The target was a PTS EIIB type-3 domain-containing protein from the Bacillus cereus group.

Target sequence: MSQENNISSVISKNLETANILVVGGHNIWHERIKNNLPNALTLSQGENNIDSHSIRNMDIICVETTFMNHPVYNKIKKLNIDIPIVYTKVQQDVDDLLLELSKLV

Starting binder sequence: SNPYSIEELKRMMMQLSARMLRLFELLNEVQDNPTGDAPVKIARIYQALQRIKNMLEALFMMLERKRAEEAQQ

The two are predicted to dock like this:
């Protein structure tokens, strides 16, 4: 097991109890996200079935901007919530995203 | 085979993503303040968005293949 896998596993464990919503992205990227954050709720581009109550119950919202889910993002903006929003891109390293998320829990 | 580096692929995707965002902003402006040619403008914007989405899909697949190749080293 590489040192990088051990670091990612520790970061993912610290995030396991957080309610994380992941909006947008690509199916291949979502597999990588779910391997590191198995309990995160993911809404790919085109999946917009989420109500305001569910959004307000999240601890962190992660918005992917390369394959953006515009309807859900617009809904989140309209709710004017205090929940932290982290922006990411599928081309960026997932370990960088996990580190940023870990700072918010 | 893929001639681009991982960093070149990332840069190309970031440039296309920025263009896509600007097109969505333009789409919102046209929809909010329509002129008589709004249907033609909207159609052209959707065509441009679809072309960019197709290019991003191809670049992402290239990036993922390049990452897999480097992991095999």
């Amino acid at each position: 097991m590489s040192q990088e896998n051990n670091i990612s596993s520790v970061i993912s464990k610290n995030l396991e109890t957080a309610n994380i919503l992941v909006v947008g992205g690509h199916n291949i990227w979502h597999e990588r996200i779910k391997n590191n954050l198995p309990n995160a709720l993911t809404l790919s581009q085109g999946e917009n079935n989420i109500d305001s109550h569910s959004i307000r119950n999240m601890d962190i919202i992660c918005v992917e901007t390369t394959f953006m889910n515009h309807p859900v993002y617009n809904k989140i903006k309209k709710l004017n919530i205090d929940i932290p929003i982290v922006y990411t891109k599928v081309q960026q390293d997932v370990d960088d995203l996990l580190l940023e998320l870990s700072k918010l829990v | 085979s893929n001639p681009y580096s991982i960093e070149e692929l990332k840069r190309m995707m970031m440039q296309l993503s920025a263009r896509m965002l600007r097109l969505f902003e333009l789409l919102n402006e046209v929809q909010d303040n329509p002129t008589g040619d709004a249907p033609v403008k909207i159609a052209r914007i959707y065509q441009a968005l679809q072309r960019i989405k197709n290019m991003l899909e191809a670049l992402f697949m290239m990036l993922e293949r390049k990452r897999a190749e480097e992991a095999q080293q």

All structures and binding effects were computed rather than measured, so experiments might show otherwise.

Round 1 changed the binder's glutamate 57 to asparagine and glutamate 64 to aspartate, both on helix 2. Glu57 had hydrogen-bonded to target His26, and Glu64 had formed a salt bridge with target Arg32. The pair was predicted to diminish binding and was dropped. No reliable bound arrangement emerged, perhaps because the shorter side chains could not reach their partners.

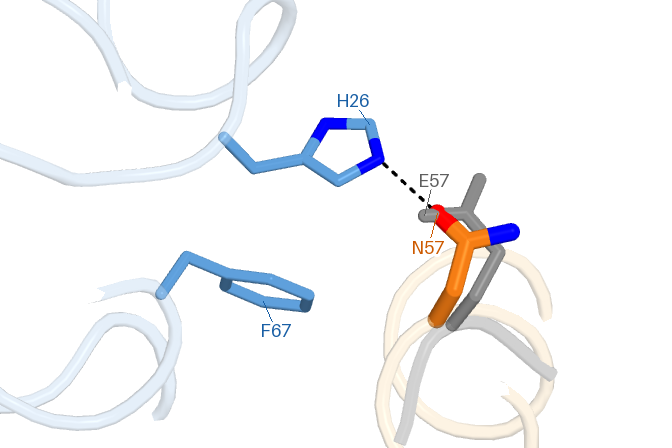
Glutamate 57 to asparagine, with the old side chain in gray, the new one in orange, and target His26 and Phe67 in blue. Here and below, any dashes link polar atoms that lie close in one sampled model; the discussion ignores those that don't recur across predictions.

In round 2, the edit was methionine 14 to asparagine on helix 1, where the methionine had rested against target Lys89. It was predicted to boost binding and gave a new running best. Asn14 hydrogen-bonded to target Gln91, while binder Lys10 and Arg67 gained salt bridges with target Asp93. A short amide probably suited this polar loop better than a long hydrophobic chain.

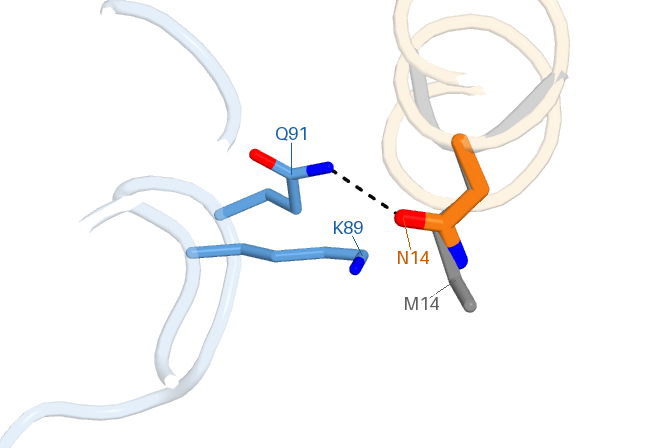
Methionine 14 to asparagine, beside target Lys89 and Gln91.

Round 3 changed phenylalanine 24 to glutamine, replacing a helix 1 ring that lay against target His70. Predicted binding was essentially unchanged, and Phe24 stayed. Gln24 also met His70, suggesting that this contact did not require an aromatic ring.

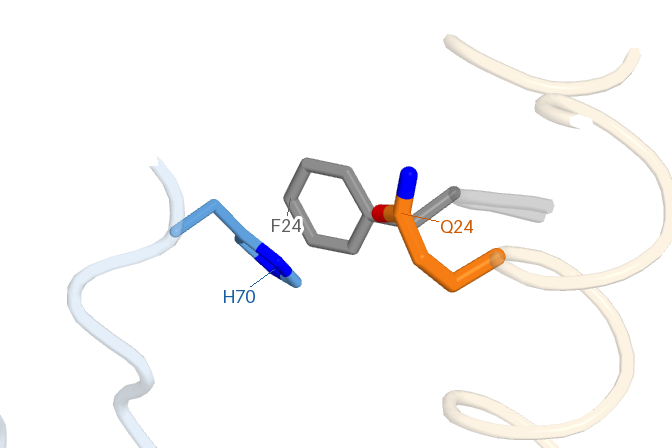
Phenylalanine 24 to glutamine, beside target His70.

Round 4 combined serine 17 to threonine, lysine 53 to asparagine, phenylalanine 60 to valine and arginine 67 to leucine. Ser17 had grazed target Thr66 and Gln91, Lys53 had hydrogen-bonded to target Gln45, and Phe60 had covered target His26, Ile28 and Val90. Arg67 had bonded to the target's Gln91 backbone and Asp93, close to the like charge of its Arg32. The set was predicted to diminish binding sharply and was discarded. The binder could not be placed with confidence. Lost bulk at position 60 and lost polar bonds may both have contributed.

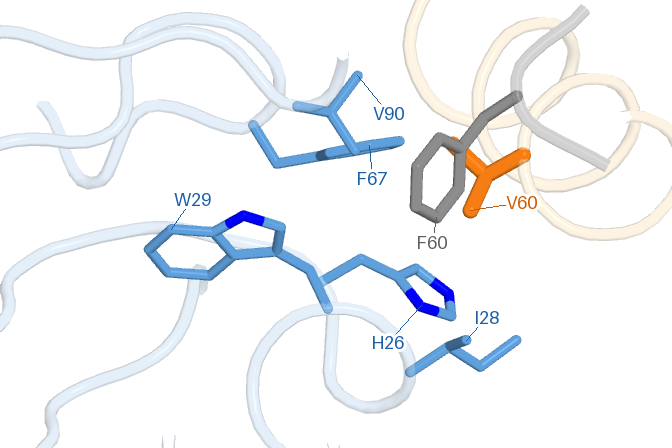
Phenylalanine 60 to valine, among target His26, Ile28, Trp29, Phe67 and Val90.

Round 5 changed leucine 63 to glutamate on helix 2, where the leucine had leaned on target Gln91. This edit alone was predicted to diminish binding greatly, so Leu63 remained. Glu63 only brushed Gln91, and bonds were lost from binder Lys10, Lys53 and Arg67 to target Asp93, Gln45 and the Gln91 backbone, respectively. Replacing nonpolar packing with a charge apparently unsettled the wider interface.

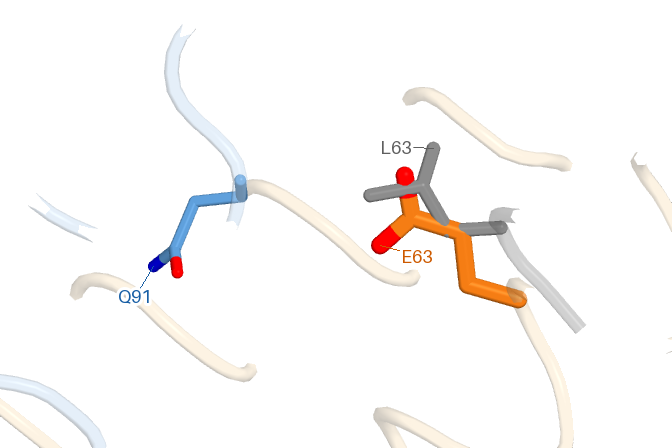
Leucine 63 to glutamate, beside target Gln91.

Round 6 changed methionine 13 to arginine, at a helix 1 site that also packed against target Gln91. The edit was predicted to diminish binding severely and was rejected. No dependable complex resulted. The space beside Gln91 probably accommodated a flexible hydrophobic chain more readily than a charged group that needed water or bonding partners.

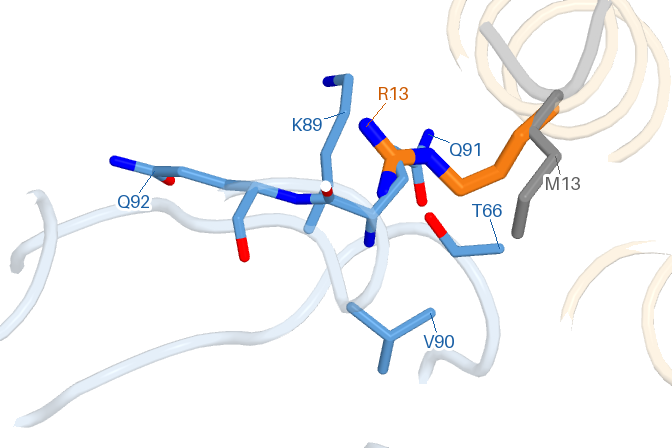
Methionine 13 to arginine, overlaid on the earlier pose near target Thr66, Lys89, Val90 and Gln91.

Round 7 brought together asparagine 14 to methionine, phenylalanine 24 to tyrosine and valine 40 to glutamate. Asn14 had bonded to target Gln91 and Phe24 had touched target His70, while Val40 had no lasting contact. Together they were predicted to diminish binding, and none was kept. Met14 returned to target Lys89 and Tyr24 stayed on His70, but binder Lys10 and Lys53 lost their bonds to target Asp93 and Gln45. Given round 2, the reversal at position 14 was the likeliest cause.

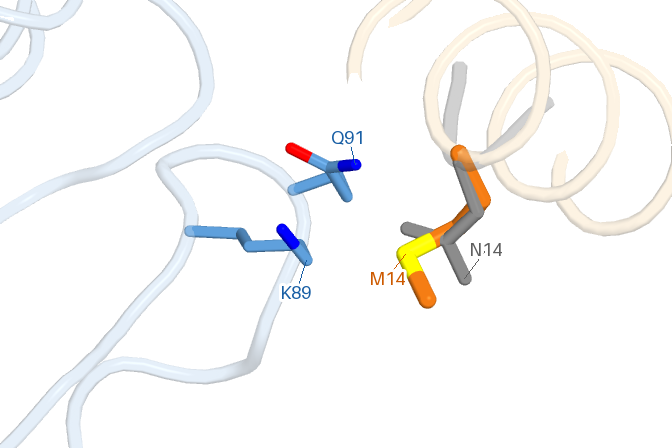
Asparagine 14 to methionine, beside target Lys89 and Gln91.

The edits in round 8 were phenylalanine 24 to methionine, lysine 53 to leucine, leucine 56 to tyrosine and glutamate 64 to phenylalanine. Phe24 had contacted target His70, Lys53 target Gln45, Leu56 target Thr66 and Phe67, and Glu64 target Ile28 and Arg32. Predicted to diminish binding markedly, the combination was set aside. Its placement on the target was uncertain. Crowding at position 56 and removal of the acid facing Arg32 were plausible causes, though neither was isolated.

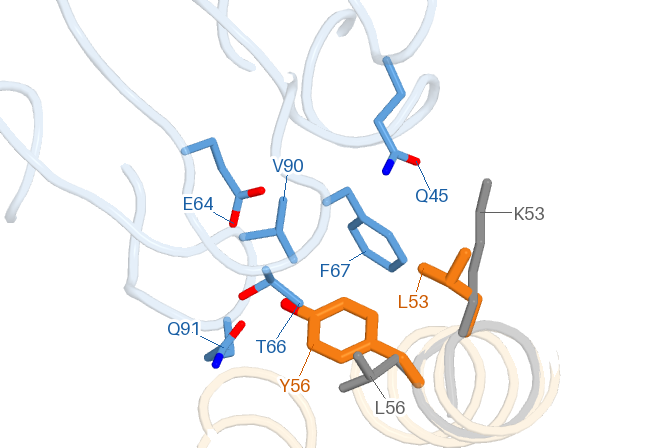
Leucine 56 to tyrosine and lysine 53 to leucine, overlaid on the earlier pose near target Gln45, Thr66 and Phe67.

Round 9 changed asparagine 2 to serine, serine 17 to threonine and arginine 67 to lysine. Asn2, in a loop, had no persistent contact, and Ser17 had only skimmed target Thr66 and Gln91. Arg67 had bonded to target Gln91 and Asp93 while lying near target Arg32. These edits were predicted to boost binding and entered the running best. Thr17 packed against target Thr65, and binder Met20 and Leu21 gained contacts with target Thr66 and Thr65, respectively. Ser2 remained unengaged, while Lys67 lost the arginine's bonds and stayed near Arg32. Closer packing along helix 1, possibly aided by threonine's extra methyl group, may have outweighed those losses.

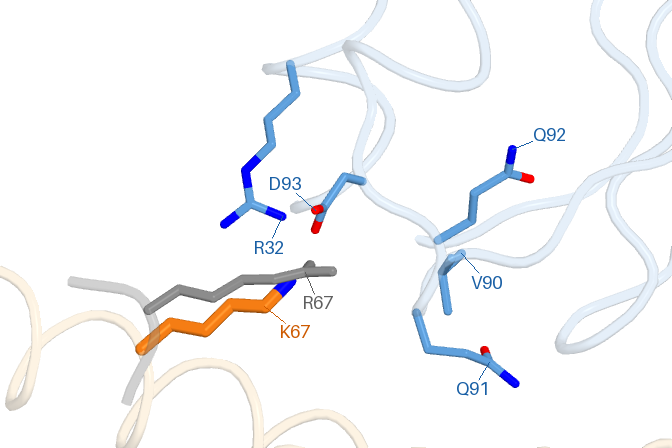
Arginine 67 to lysine, near target Arg32, Gln91 and Asp93.

Round 10 changed methionine 20 to leucine, where helix 1 met target Thr66. Predicted binding held about level, and Met20 was retained. Leu20 made only glancing contact with target Thr65 and Thr66, so the methionine's packing probably contributed little by itself.

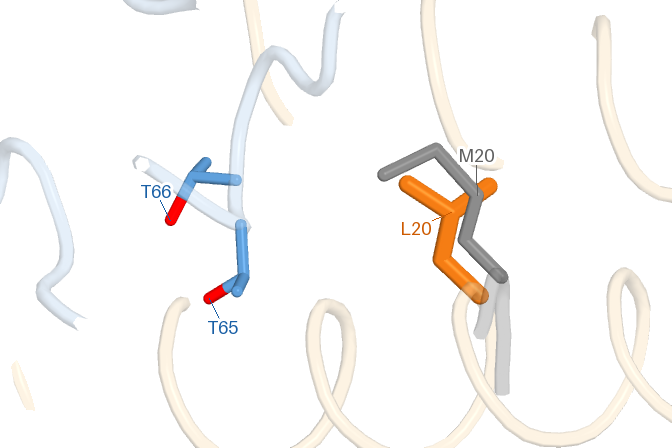
Methionine 20 to leucine, beside target Thr65 and Thr66.

Round 11 paired methionine 13 to glutamate with threonine 17 to glutamine. The old residues had rested on target Gln91 and Thr65, respectively. The pair was predicted to diminish binding steeply and was not adopted. No credible bound structure was obtained. As in round 6, a charge at position 13 may have been unfavorable, and glutamine may have been too long for position 17.

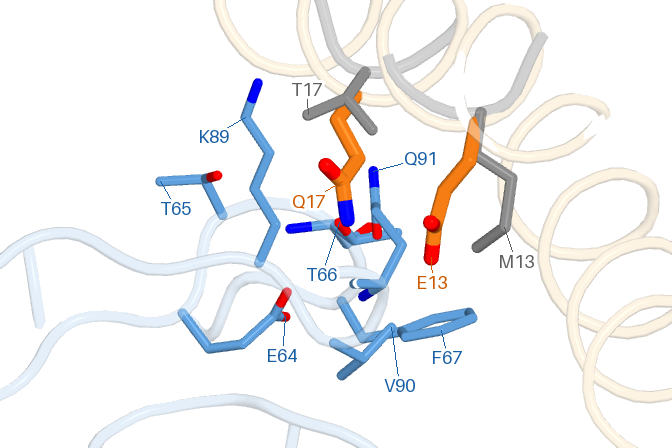
Threonine 17 to glutamine and methionine 13 to glutamate, overlaid on the earlier pose near target Thr65, Thr66, Lys89 and Gln91.

In round 12, methionine 61 to asparagine altered a helix 2 contact with target Ile28. It was predicted to diminish binding, leaving the running best unchanged. Asn61 held no consistent contact, probably because a short polar chain could not replace methionine against the hydrophobic isoleucine.

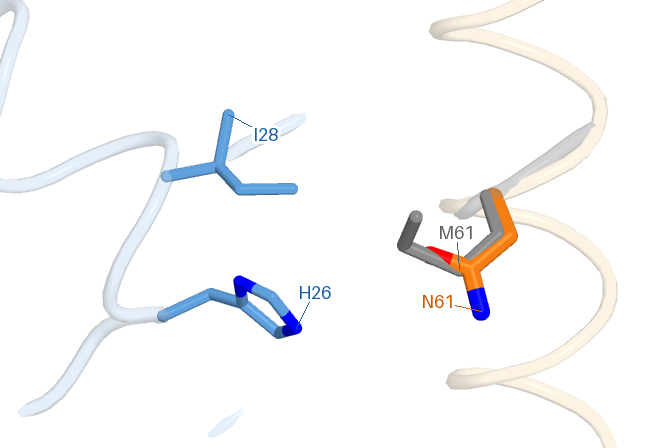
Methionine 61 to asparagine, beside target His26 and Ile28.

Round 13 changed threonine 17 to asparagine and leucine 56 to lysine. Thr17 had lain against target Thr65, and Leu56 against target Thr66 and Phe67. The edits were predicted to diminish binding strongly and were dropped. The binder's position was left unresolved. A charge beside the Phe67 ring was a likely liability, although the loss of threonine could also have mattered.

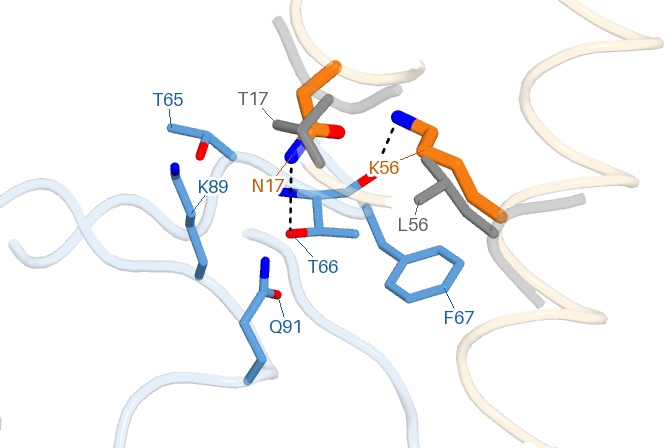
Leucine 56 to lysine and threonine 17 to asparagine, near target Thr65, Thr66 and Phe67.

Round 14 combined leucine 63 to glutamate with glutamate 64 to methionine. Leu63 had touched target Gln91, while Glu64 had packed against target Ile28 and paired with target Arg32. This combination was predicted to diminish binding greatly and was rejected. It yielded no trustworthy pose. Round 5 suggested that Glu63 could account for the decline, leaving the cost of removing the salt bridge unknown.

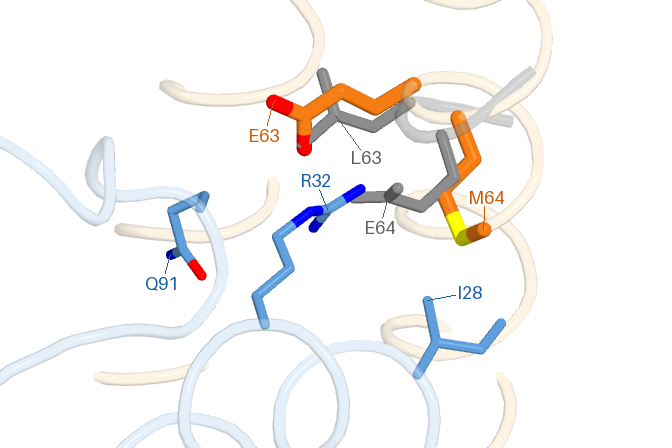
Glutamate 64 to methionine and leucine 63 to glutamate, overlaid on the earlier pose near target Ile28, Arg32 and Gln91.

Round 15 changed phenylalanine 24 to tyrosine and glutamate 25 to aspartate on helix 1. Phe24 had rested on target His70, and Glu25 had no stable partner on the target. Predicted to boost binding, both edits joined the running best. Tyr24 still met His70 and Asp25 had no regular contact, so the contacts did not explain the gain.

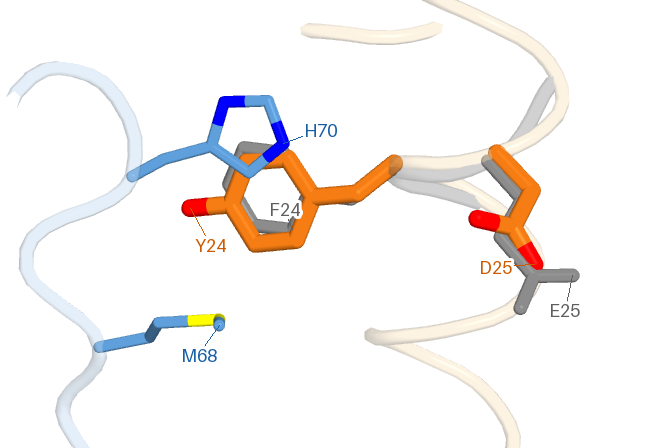
Phenylalanine 24 to tyrosine and glutamate 25 to aspartate, near target Met68 and His70.

Round 16 introduced methionine 13 to asparagine, asparagine 14 to leucine and leucine 56 to phenylalanine. Met13 had packed against target Gln91, Asn14 had hydrogen-bonded to it, and Leu56 had contacted target Thr66 and Phe67. The set was predicted to diminish binding sharply and was discarded. No convincing complex emerged. Disrupted contacts around Gln91, an oversized ring at position 56, or both could have been responsible.

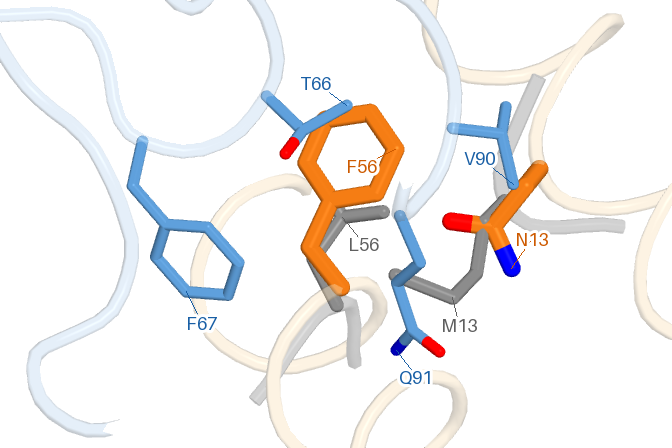
Leucine 56 to phenylalanine and methionine 13 to asparagine, near target Thr66, Phe67, Val90 and Gln91.

Round 17 changed methionine 20 to lysine, tyrosine 24 to phenylalanine, lysine 53 to aspartate and glutamine 72 to alanine. Met20 had touched target Thr66 and Tyr24 target His70. Lys53 by then only grazed target Gln45, and Gln72 had no sustained contact. The group was predicted to boost binding and was carried into the running best. Lys20 hydrogen-bonded to the backbone of target Thr66 and Met68, while Phe24 nestled against target Met68, Asn69, His70 and Tyr73. Binder Lys10 regained its salt bridge with target Asp93, and Thr17 added packing against target Thr66. Since Asp53 and Ala72 were unengaged, the gain plausibly came from helix 1, where lysine's amino group suited the target's backbone carbonyls, but no single edit could be credited.

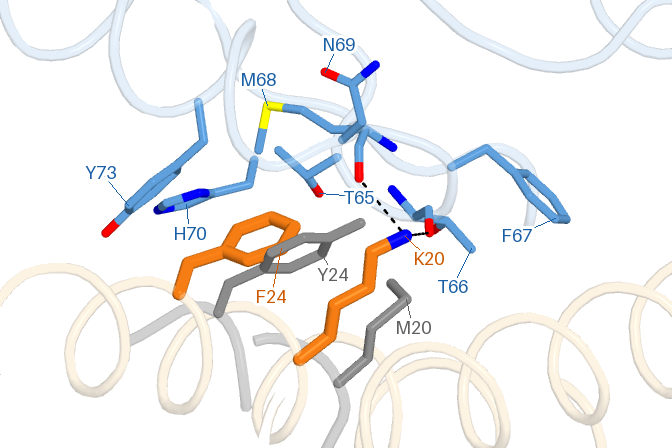
Tyrosine 24 to phenylalanine and methionine 20 to lysine, near target Thr66, Met68, Asn69, His70 and Tyr73.

Round 18 changed leucine 21 to serine, where helix 1 lay against target Tyr73. The edit was predicted to diminish binding, and Leu21 stayed. Ser21 had no lasting contact, and binder Thr17 lost its packing against target Thr65, Thr66 and Lys89. New contacts from binder Lys10 to target Gln91 and binder Asn14 to target Lys89 apparently did not compensate. Leucine's bulk probably helped seat this stretch of helix.

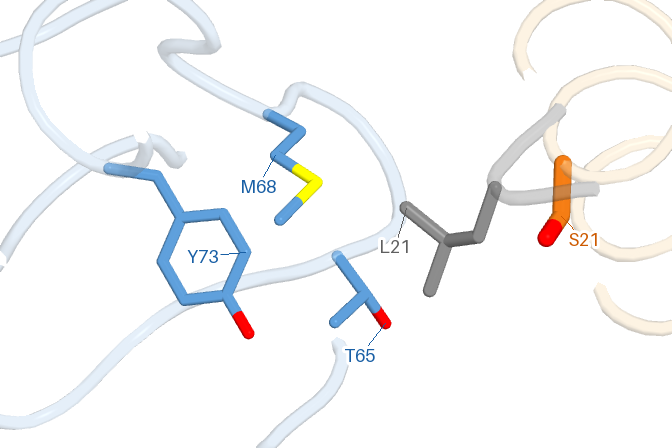
Leucine 21 to serine, near target Thr65, Met68 and Tyr73.

Round 19 paired leucine 27 to valine with phenylalanine 60 to isoleucine. Leu27 had touched target His70, and Phe60 had spanned target His26, Ile28, Phe67 and Val90. Predicted binding was about the same, and neither edit was kept. Val27 still met His70, whereas Ile60 retained only Phe67 and Val90. Binder Asn14 gained packing against target Lys89, and binder Tyr46 and the Phe24 backbone hydrogen-bonded to target His70, possibly offsetting the smaller footprint at position 60.

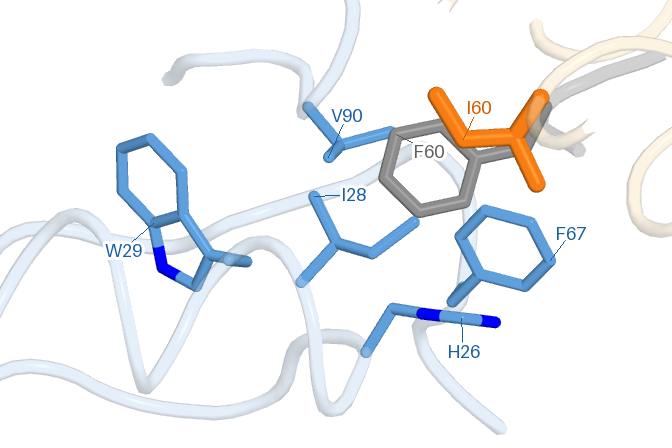
Phenylalanine 60 to isoleucine, among target His26, Ile28, Trp29, Phe67 and Val90.

The best design overall came from round 17. It differed from the start at Ser2, Asn14, Thr17, Lys20, Asp25, Asp53, Lys67 and Ala72. Together these edits were predicted to boost binding greatly, and the interface was modelled with confidence.

Final binder sequence: SSPYSIEELKRMMNQLTARKLRLFDLLNEVQDNPTGDAPVKIARIYQALQRIDNMLEALFMMLERKKAEEAAQ

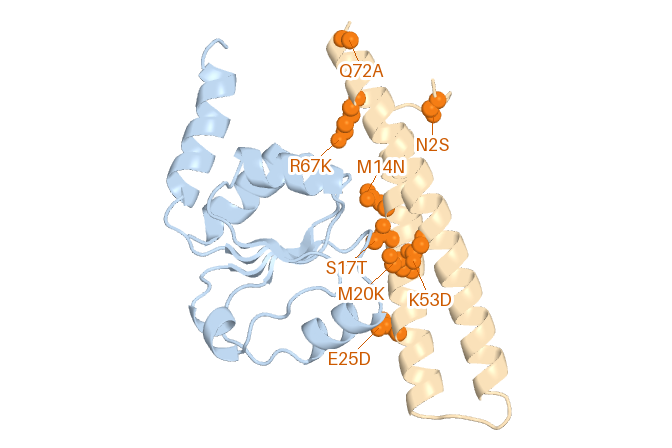
The whole final complex, with the target in pale blue, the binder in pale orange and side chains that differ from the start as orange spheres.

The predictions favored hydrophobic packing from both helices, supported by well-placed polar groups. On helix 2, this meant Leu56 against target Thr66 and Phe67, a large nonpolar residue at position 60 against target Phe67 and Val90, Met61 on target Ile28, and Leu63 on target Gln91. Glu57 and Glu64 reached target His26 and Arg32, though neither was edited alone.

On helix 1, the predictions favored hydrophobic Met13 and hydrogen-bonding Asn14 at target Gln91, and bulky Leu21 at target Tyr73. Compact Thr17 and the hydrogen-bond donor Lys20 fitted the loop around target Thr66, with support from combined edits. Positions 24 and 27, by target His70, tolerated some variation. In the final model, Lys10 paired with target Asp93, Asp25 bonded to target Tyr73 and Lys77, and binder Asn28 bonded to target His70 and Asn74.

The clearest things to avoid, according to the predictions, were charged replacements at binder positions 13 and 63, and small polar residues at 21 and 61. Aromatic or charged residues at 56, amides at 17 and loss of the glutamate at 64 also appeared unfavorable, but were seen only alongside other edits.